A binder for ribosome-binding factor A from Nevskiaceae faces a mixed chemical problem. The target is rich in charged and polar side chains that are comfortable in water, with hydrophobic ones scattered among them. Covering such a surface means burying nonpolar groups while finding partners for the polar groups that lose their water.

The target sequence is: MKEFPRKLRINTQLQRELSELIVSHLTDPRLEGVSITTVDVAGDLRNATIRVSSLGSDAELAQAVTALHGAVPLLRKALGARLRMRYTPQLHFRADTQIRQADRLTQLIRDAVQSDKKHSPDPDAEPDQD

The starting binder, a 92-residue miniprotein, is: QSLAEKRFDIYVNAGKELLKEEGISEEERREYEEFLKEIAAEEGADVIEELNRAEASGASSSTIARLLRELELRIMNIILQILYHIEEKAAQ

Modelled complex:
Amino acid sequence: MKEFPRKLRINTQLQRELSELIVSHLTDPRLEGVSITTVDVAGDLRNATIRVSSLGSDAELAQAVTALHGAVPLLRKALGARLRMRYTPQLHFRADTQIRQADRLTQLIRDAVQSDKKHSPDPDAEPDQD
Amino acid sequence: QSLAEKRFDIYVNAGKELLKEEGISEEERREYEEFLKEIAAEEGADVIEELNRAEASGASSSTIARLLRELELRIMNIILQILYHIEEKAAQ
Repeated sequence: MKEFPRKLRINTQLQRELSELIVSHLTDPRLEGVSITTVDVAGDLRNATIRVSSLGSDAELAQAVTALHGAVPLLRKALGARLRMRYTPQLHFRADTQIRQADRLTQLIRDAVQSDKKHSPDPDAEPDQD
Repeated sequence: QSLAEKRFDIYVNAGKELLKEEGISEEERREYEEFLKEIAAEEGADVIEELNRAEASGASSSTIARLLRELELRIMNIILQILYHIEEKAAQ
């Protein structure tokens, strides 16, 4: 359990760097609307599994994963310039099958923030549809 | 209690609620909750500090909203990684 915080920090950094690189370095239209949902680096730091989701169909998501696999050499090169690691891990992109957990988390946060609004304004709130 | 502290608690508590739904022991759940709070504090520290400075200086509502969204996304990412880890272990 104690090594999990270090792995989580590495996963968090990789997720931020990869998300930025996908936007800044890739123009493939199959990647429109794609976001990284999780990153899991292996204990030896040589391999990382990256799960992605999109608002489109399962078929569109599969095409995005194919496009990301084709971009791995470019992404790994750009990552090497940004990471403090001696190895740039191999990247394994997968469709995210756990999107239901993300949806539930989003709803829990939305409900909790809404309950708190009674006491203070929320600067990022959009107008209510009411 | 500052806006940053209120929102940090909201986000961490949402993760704790989802951890209750995992089929893990109470001891495991408490360990994950401790890790969540520790890592959320570490990964959110710079955003929390910036949010506190922005609030104290009377920064625009759009600046406050951006910082709150950044804090939320960082803590959400941590929660999802913990839940993924639990479920991957269960599938092994």

Every structure and outcome here is computed, so the verdicts reflect predicted interfaces and no measured affinity. Each variant is compared with the parent sequence, meaning the best design so far. Mutations are always in the binder, and the residues they contact belong to the target.

The first variant combines Arg7→Leu, Glu42→Lys and Leu80→Val, in the first, second and third helices respectively. The starting design has no reliable placement on the target, so the old residues have no known partners. This variant's predicted engagement with the target likely fades. It too lacks a dependable pose, leaving no contacts to explain the decline.

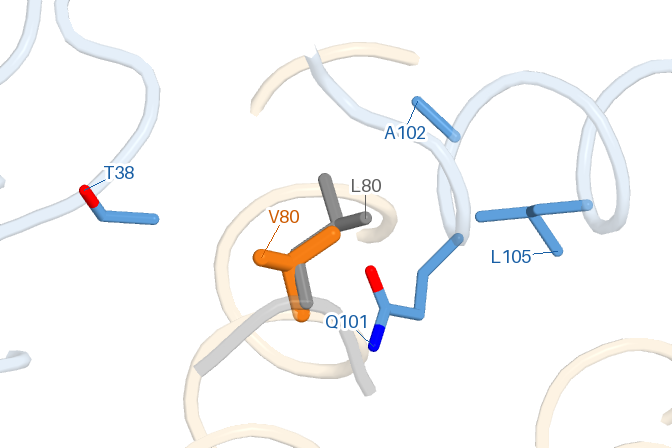
Leu80→Val is shown with target Thr38, Gln101, Ala102 and Leu105, with the old side chain gray, the new one orange and target residues blue. Throughout, dashed lines are the polar contacts of just the one model drawn; some don't hold up in repeat predictions, and the text doesn't count them.

Glu17→Arg and Glu22→His remove acids from the first helix and the following loop, neither with an assignable contact. The pair makes predicted binding no different. The placement stays uncertain, so this shift in charge is not enough to anchor the binder.

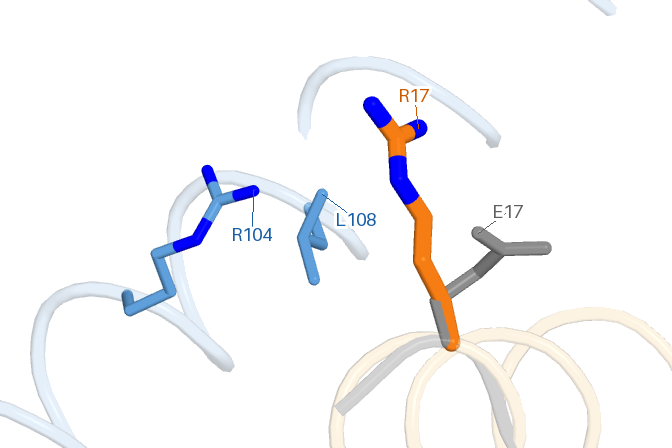
Glu17→Arg is shown with target Arg104 and Leu108, the old binder overlaid on the new pose.

Ala14→Lys and Glu17→Lys add positive charge to the first helix, again at positions without established partners. From what the model says, they likely have no effect on binding. No trustworthy pose emerges, and the starting design remains the parent sequence.

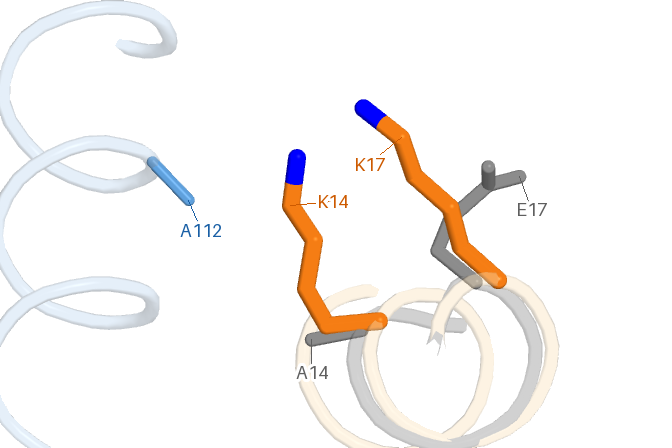
Ala14→Lys and Glu17→Lys are shown with target Ala112, the old binder overlaid on the new pose.

Phe35→Leu in the second helix comes with Met76→Lys and Gln81→Asn in the third, all replacing residues whose contacts are undefined. The variant's modelled engagement likely intensifies greatly, and it becomes the parent sequence. A definite interface appears. Leu35 nestles against target Phe4, Pro5 and Leu8. Lys76 lies along target Leu105 and Ile109 and hydrogen-bonds to Thr106. Asn81 touches target Leu8 and Asn11, hydrogen-bonding to the latter and to the backbone of target Val39. Combining shape fit with directional bonds plausibly fixes the orientation, although no mutation can be credited alone.

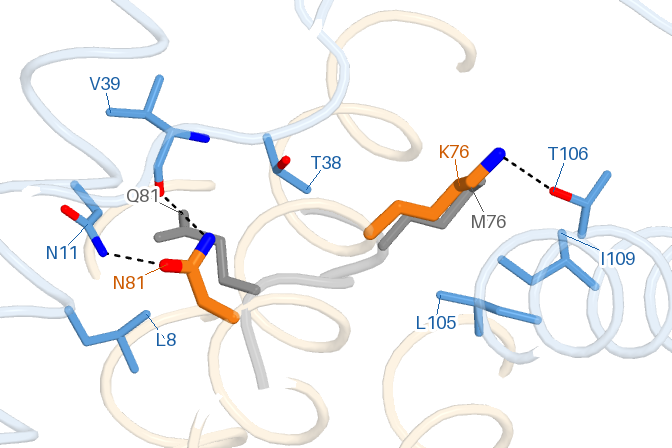
Gln81→Asn and Met76→Lys are shown with target Leu8, Asn11, Thr38, Val39, Leu105, Thr106 and Ile109.

The next variant carries Glu17→Ile, Arg69→Tyr and Asn77→Arg. Glu17 grazes target Leu108, Arg69 has no lasting partner, and Asn77, in the third helix, rests on target Gln15 while hydrogen-bonding to the backbone of target Val39. These mutations leave predicted binding about the same. Ile17 sits more fully against Leu108, Tyr69 stays unengaged, and Arg77 keeps the Gln15 contact without the backbone bond. Small gains and losses may cancel, and the parent sequence is kept.

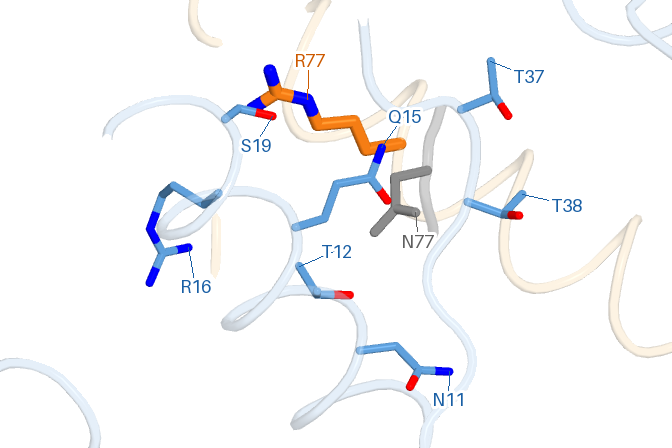
Asn77→Arg is shown with target residues including Asn11, Thr12, Gln15 and Arg16.

Ile39→Val and Ile78→Val each remove one carbon. Binder Ile39, in the second helix, meets target Leu8 and Arg9, while Ile78, in the third, meets target Leu8 and Thr12. According to the model, the pair likely enhances binding substantially, and both mutations pass into the parent sequence. The valines keep the same partners, and binder Asn77 gains a hydrogen bond to target Gln15. Slightly smaller side chains may let the helices settle against the target, improving a neighboring polar contact.

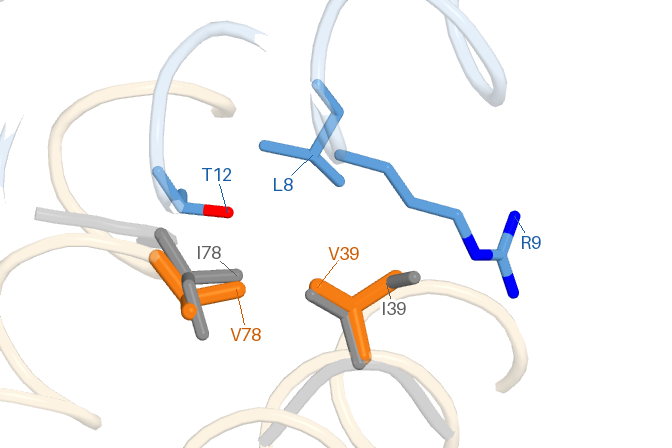
Ile39→Val and Ile78→Val are shown with target Leu8, Arg9 and Thr12.

Arg7→Tyr, Glu17→Tyr and Glu72→Met replace charged residues that touch target Val113, Leu108 (only lightly) and Ile109, respectively. Predicted engagement likely remains steady, so none is retained. Tyr7 keeps Val113 and adds hydrogen bonds to target Ser120 and the Pro121 backbone, Tyr17 leans on Leu108, and Met72 stays on Ile109. The added bonds involve the target's polar tail, where flexibility could make them worth little.

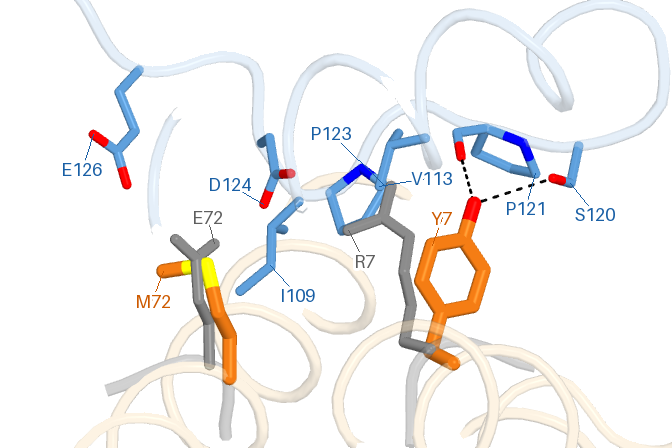
Arg7→Tyr and Glu72→Met are shown with target residues including Ile109, Val113, Ser120 and Pro121.

Glu21→Tyr, Asn77→Leu and His85→Val come next. Glu21, in the first helix, forms a salt bridge with target Arg104, Asn77 hydrogen-bonds to target Gln15, and His85, in the third helix, lies against target Phe4. The combination makes predicted binding much weaker. The model can no longer place the binder with confidence. Tyrosine lacks the charge for the salt bridge and leucine's side chain cannot hydrogen-bond, but the blame cannot be divided among the mutations.

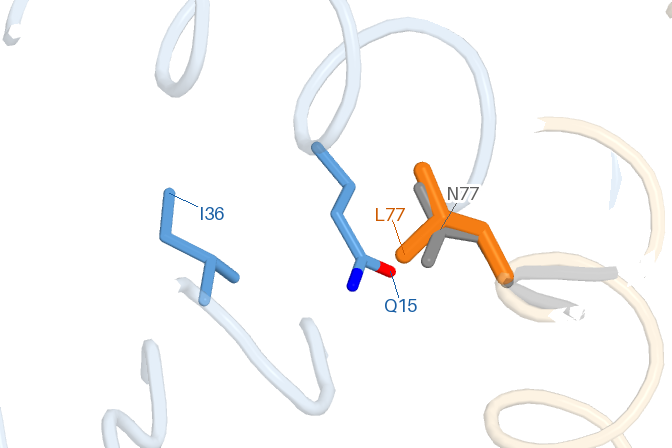
Asn77→Leu is shown with target Gln15 and Ile36.

Another variant joins Leu18→His, Glu38→Lys and Leu80→Phe. Leu18 covers target Arg104, Leu105 and Leu108, Glu38 in the second helix pairs with target Arg9, and Leu80 contacts target Gln101, Ala102 and Leu105. From what the model says, the set likely diminishes binding. His18 keeps the same neighbors, but Lys38 puts positive charge beside Arg9. Phe80 loses Gln101, as does the hydrogen bond from binder Glu22. Charge repulsion and a disturbed fit probably outweigh the contacts gained by binder Ala14 and Glu42.

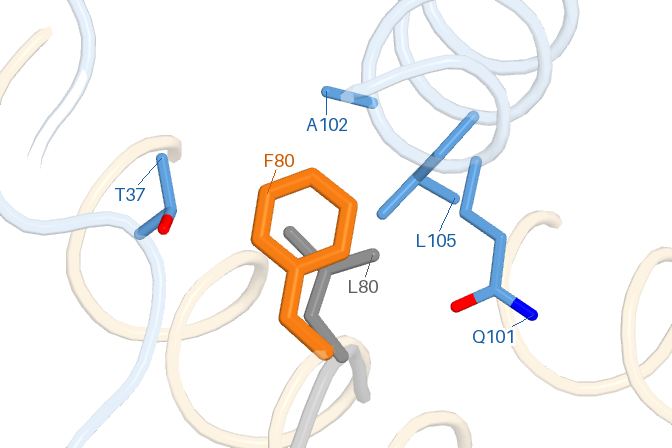
Leu80→Phe is shown with target Thr37, Gln101, Ala102 and Leu105.

Leu18→Ile and Leu35→Met reshape hydrophobic side chains, while Glu88→Ala removes an acid from the third helix. Leu18 sits on target Arg104, Leu105 and Leu108, Leu35 on target Phe4, Pro5 and Leu8, and Glu88 near the like-charged target Asp40. The variant's computed engagement likely fades sharply. Ile18 additionally reaches target Gln101, which loses its contact with binder Leu80 and its hydrogen bond with binder Glu87. Met35 no longer touches Leu8, and Ala88 has no steady partner. Altered packing may cost more than relief of the repulsion returns.

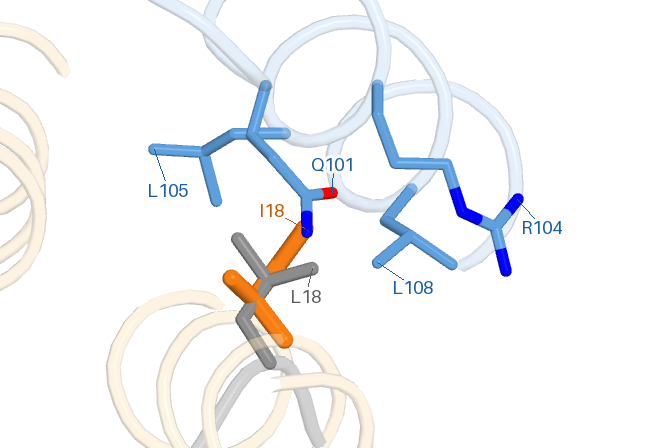
Leu18→Ile is shown with target Gln101, Arg104, Leu105 and Leu108.

Glu22→Asp, Val39→Ala and Lys76→Met are tested together. Glu22 hydrogen-bonds to target Gln101, binder Val39 touches target Leu8 and Arg9, and Lys76 spans target Leu105 and Ile109 while bonding to Thr106. They make predicted binding far weaker. Asp22 hardly reaches Gln101, Ala39 loses contact, and Met76 preserves the packing without the hydrogen bond. Binder Glu38 also loses its salt bridge to Arg9, and binder Val78 leaves Leu8. Position 39 may have an optimal size, with alanine too small and isoleucine somewhat large.

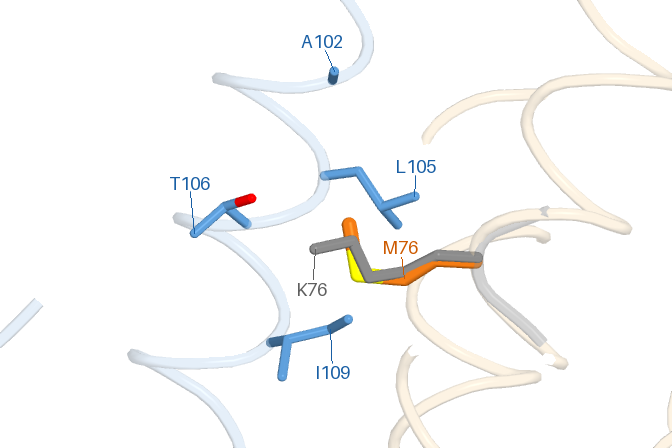
Lys76→Met is shown with target Ala102, Leu105, Thr106 and Ile109, the old binder overlaid on the new pose.

Glu21→Arg, Asn77→Gly and Asn81→Leu alter the partner of target Arg104, the partner of target Gln15, and the residue bonded to target Asn11 and the Val39 backbone. The model suggests that they likely diminish binding severely. Arg21 faces Arg104 with the same charge, and Gly77 scarcely meets Gln15. Leu81 touches target Leu8, Asn11, Thr12 and Thr38 but makes no hydrogen bonds. Broader nonpolar contact apparently cannot repay this combined loss of polar pairing.

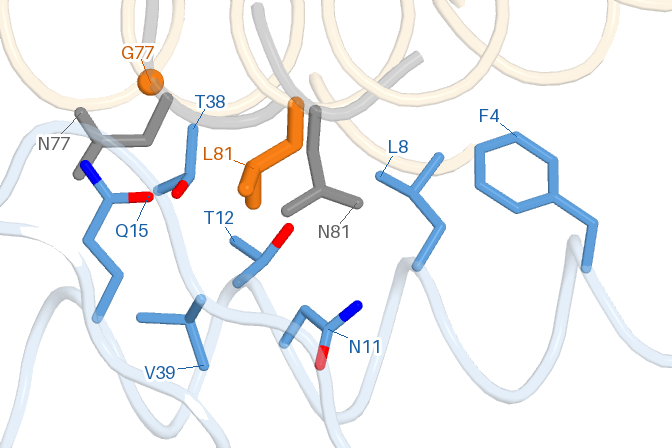
Asn81→Leu and Asn77→Gly are shown with target residues including Leu8, Asn11, Gln15 and Val39.

In the variant with Glu21→Ser, Glu31→Val and Arg74→Ile, the old Glu21 pairs with target Arg104, Glu31 in the second helix has no stable contact, and Arg74 in the third lies against target Arg16 despite their shared charge. Predicted engagement likely drops steeply. Ser21 only brushes Arg104, and neither Val31 nor Ile74 engages the target. Binder Asn81 also loses its packing with target Asn11 and its backbone hydrogen bond, suggesting a disturbance that spreads beyond the mutated sites.

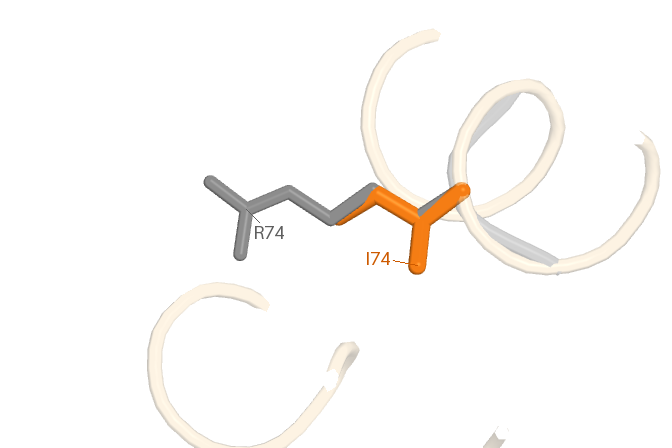
Arg74→Ile is shown with the old binder overlaid on the new pose and no target residue near enough to draw.

Glu21→Leu, Glu38→Ala and Glu42→Asp all change salt-bridging residues, the first paired with target Arg104 and the others with target Arg9. They make predicted binding weaker. Leu21 and Ala38 barely reach their arginines, while Asp42 keeps its bridge and binder Tyr84 gains contact with target Thr37. Lost charge pairing is the likely cost. Since this decline is milder than the earlier ones involving Glu21, the accompanying mutations probably contribute to those.

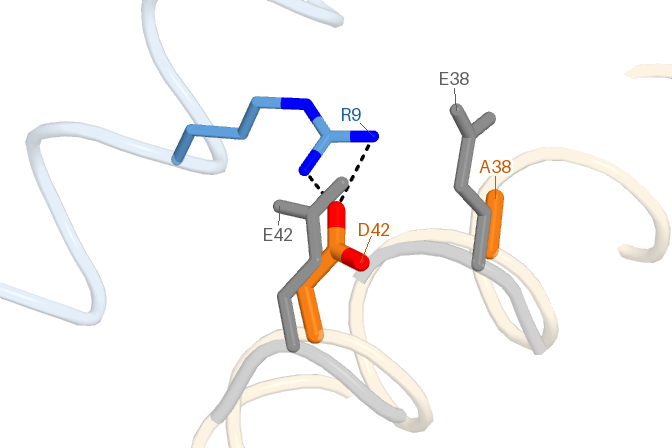
Glu42→Asp and Glu38→Ala are shown with target Arg9.

Leu35→Met is now paired with Asn77→His. Leu35 fits against target Phe4, Pro5 and Leu8, and Asn77 bonds to target Gln15. From what the model says, the pair likely diminishes binding greatly. Yet Met35 keeps those partners and adds target Met1, while His77 still hydrogen-bonds to Gln15. The contacts do not explain the result, though both variants containing Met35 fare poorly.

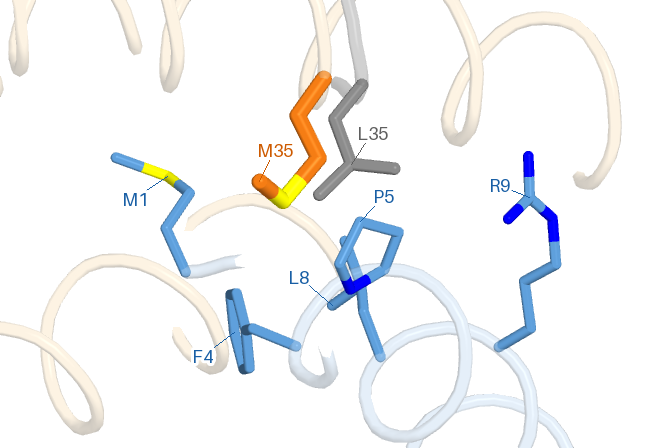
Leu35→Met is shown with target Met1, Phe4, Pro5, Leu8 and Arg9.

Ile79→Thr and Tyr84→His both lie in the third helix, where Ile79 touches target Leu105 and Tyr84 hydrogen-bonds to target Arg51. The variant's modelled engagement likely holds steady, and the parent sequence stays. Thr79, branched like isoleucine, maintains the Leu105 contact, while His84 exchanges the Arg51 bond for contact with target Thr38. Both positions seem to allow some latitude.

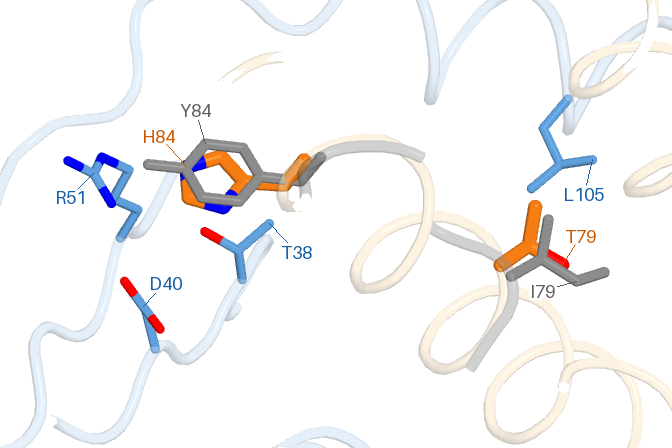
Tyr84→His and Ile79→Thr are shown with target Thr38, Asp40, Arg51 and Leu105.

Glu21→Ile and Asn81→Asp replace the acid paired with target Arg104 and the amide bonded to target Asn11 and the Val39 backbone. They make predicted binding much weaker. No reliable pose survives. Aspartate resembles asparagine in shape, but its side chain cannot ordinarily donate a hydrogen bond and is costly to bury, which may compound the removal of the salt bridge.

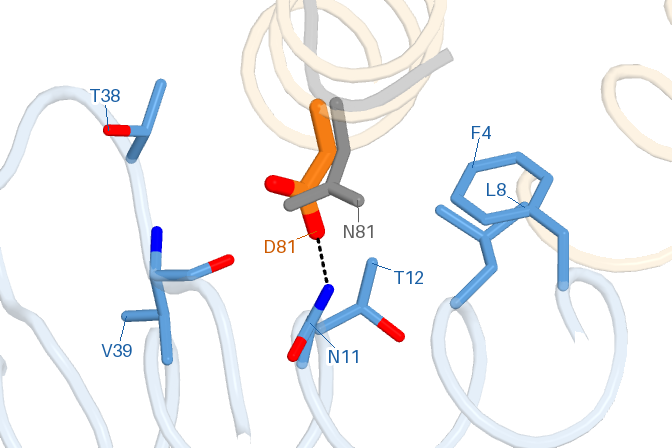
Asn81→Asp is shown with target residues including Leu8, Asn11, Thr38 and Val39.

Glu72→Gln, Ile79→Thr and Glu88→Lys run along the third helix. Glu72 touches target Ile109, Ile79 touches target Leu105, and Glu88 sits near the negatively charged target Asp40. According to the model, they likely enhance binding, and all are carried forward. Gln72 and Thr79 keep the same partners, while Lys88 forms a salt bridge with Asp40. Turning repulsion into attraction is the most plausible reason, especially as Thr79 appears earlier in a neutral variant, but Lys88 is never tested alone.

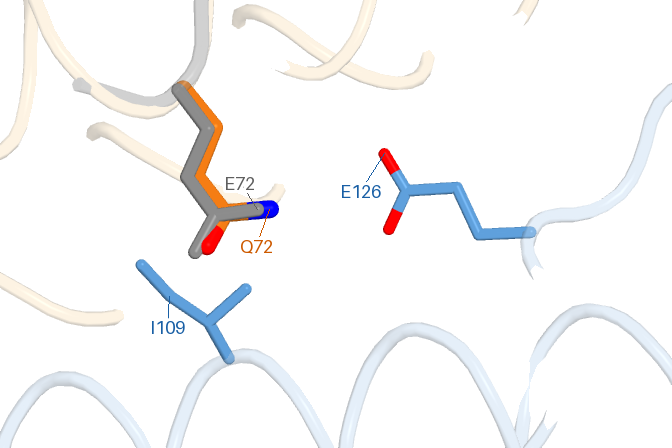
Glu72→Gln is shown with target Ile109 and Glu126.

This variant is the best design overall, with a confidently modelled interface and far better predicted binding than the start. It carries Phe35→Leu, Ile39→Val, Glu72→Gln, Met76→Lys, Ile78→Val, Ile79→Thr, Asn81 in place of Gln81, and Glu88→Lys.

Its sequence is: QSLAEKRFDIYVNAGKELLKEEGISEEERREYEELLKEVAAEEGADVIEELNRAEASGASSSTIARLLRELQLRIKNVTLNILYHIEKKAAQ

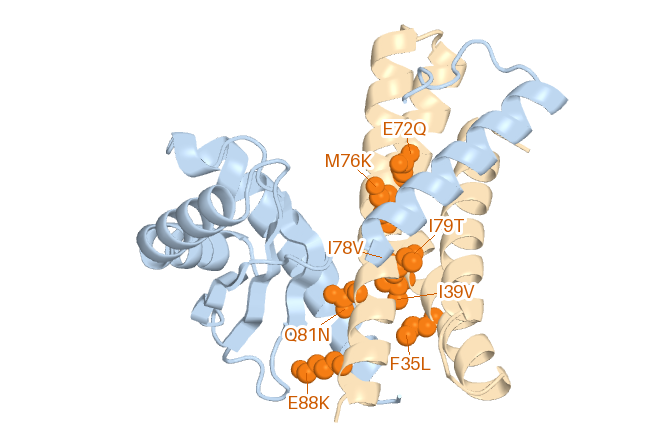
The final complex is shown with the target pale blue, the binder pale orange and side chains that differ from the start as orange spheres.

For this target, the predictions favor closely fitted aliphatic side chains on two helical patches. Binder Leu35, Val39 and Val78 cover the region around target Phe4, Leu8 and Thr12, while binder Leu18, Leu80 and the stem of Lys76 cover the region around target Leu105, Leu108 and Ile109. They also favor neutral amides at binder positions 77 and 81, facing target Gln15, Asn11 and the Val39 backbone, and a hydrogen-bonding tip at position 76 for target Thr106. Charges are best matched, with binder Glu21 opposite target Arg104, acids at binder positions 38 and 42 opposite target Arg9, and binder Lys88 opposite target Asp40.

Because mutations come in groups, these preferences are inferences. The predictions argue against positive charge at binder positions 21 and 38, methionine at 35, alanine at 39, and leucine or aspartate at 81. Extra hydrophobic bulk at binder positions 7, 17 and 72 brings no predicted benefit, so fit and polar pairing appear to matter more than simply adding contact.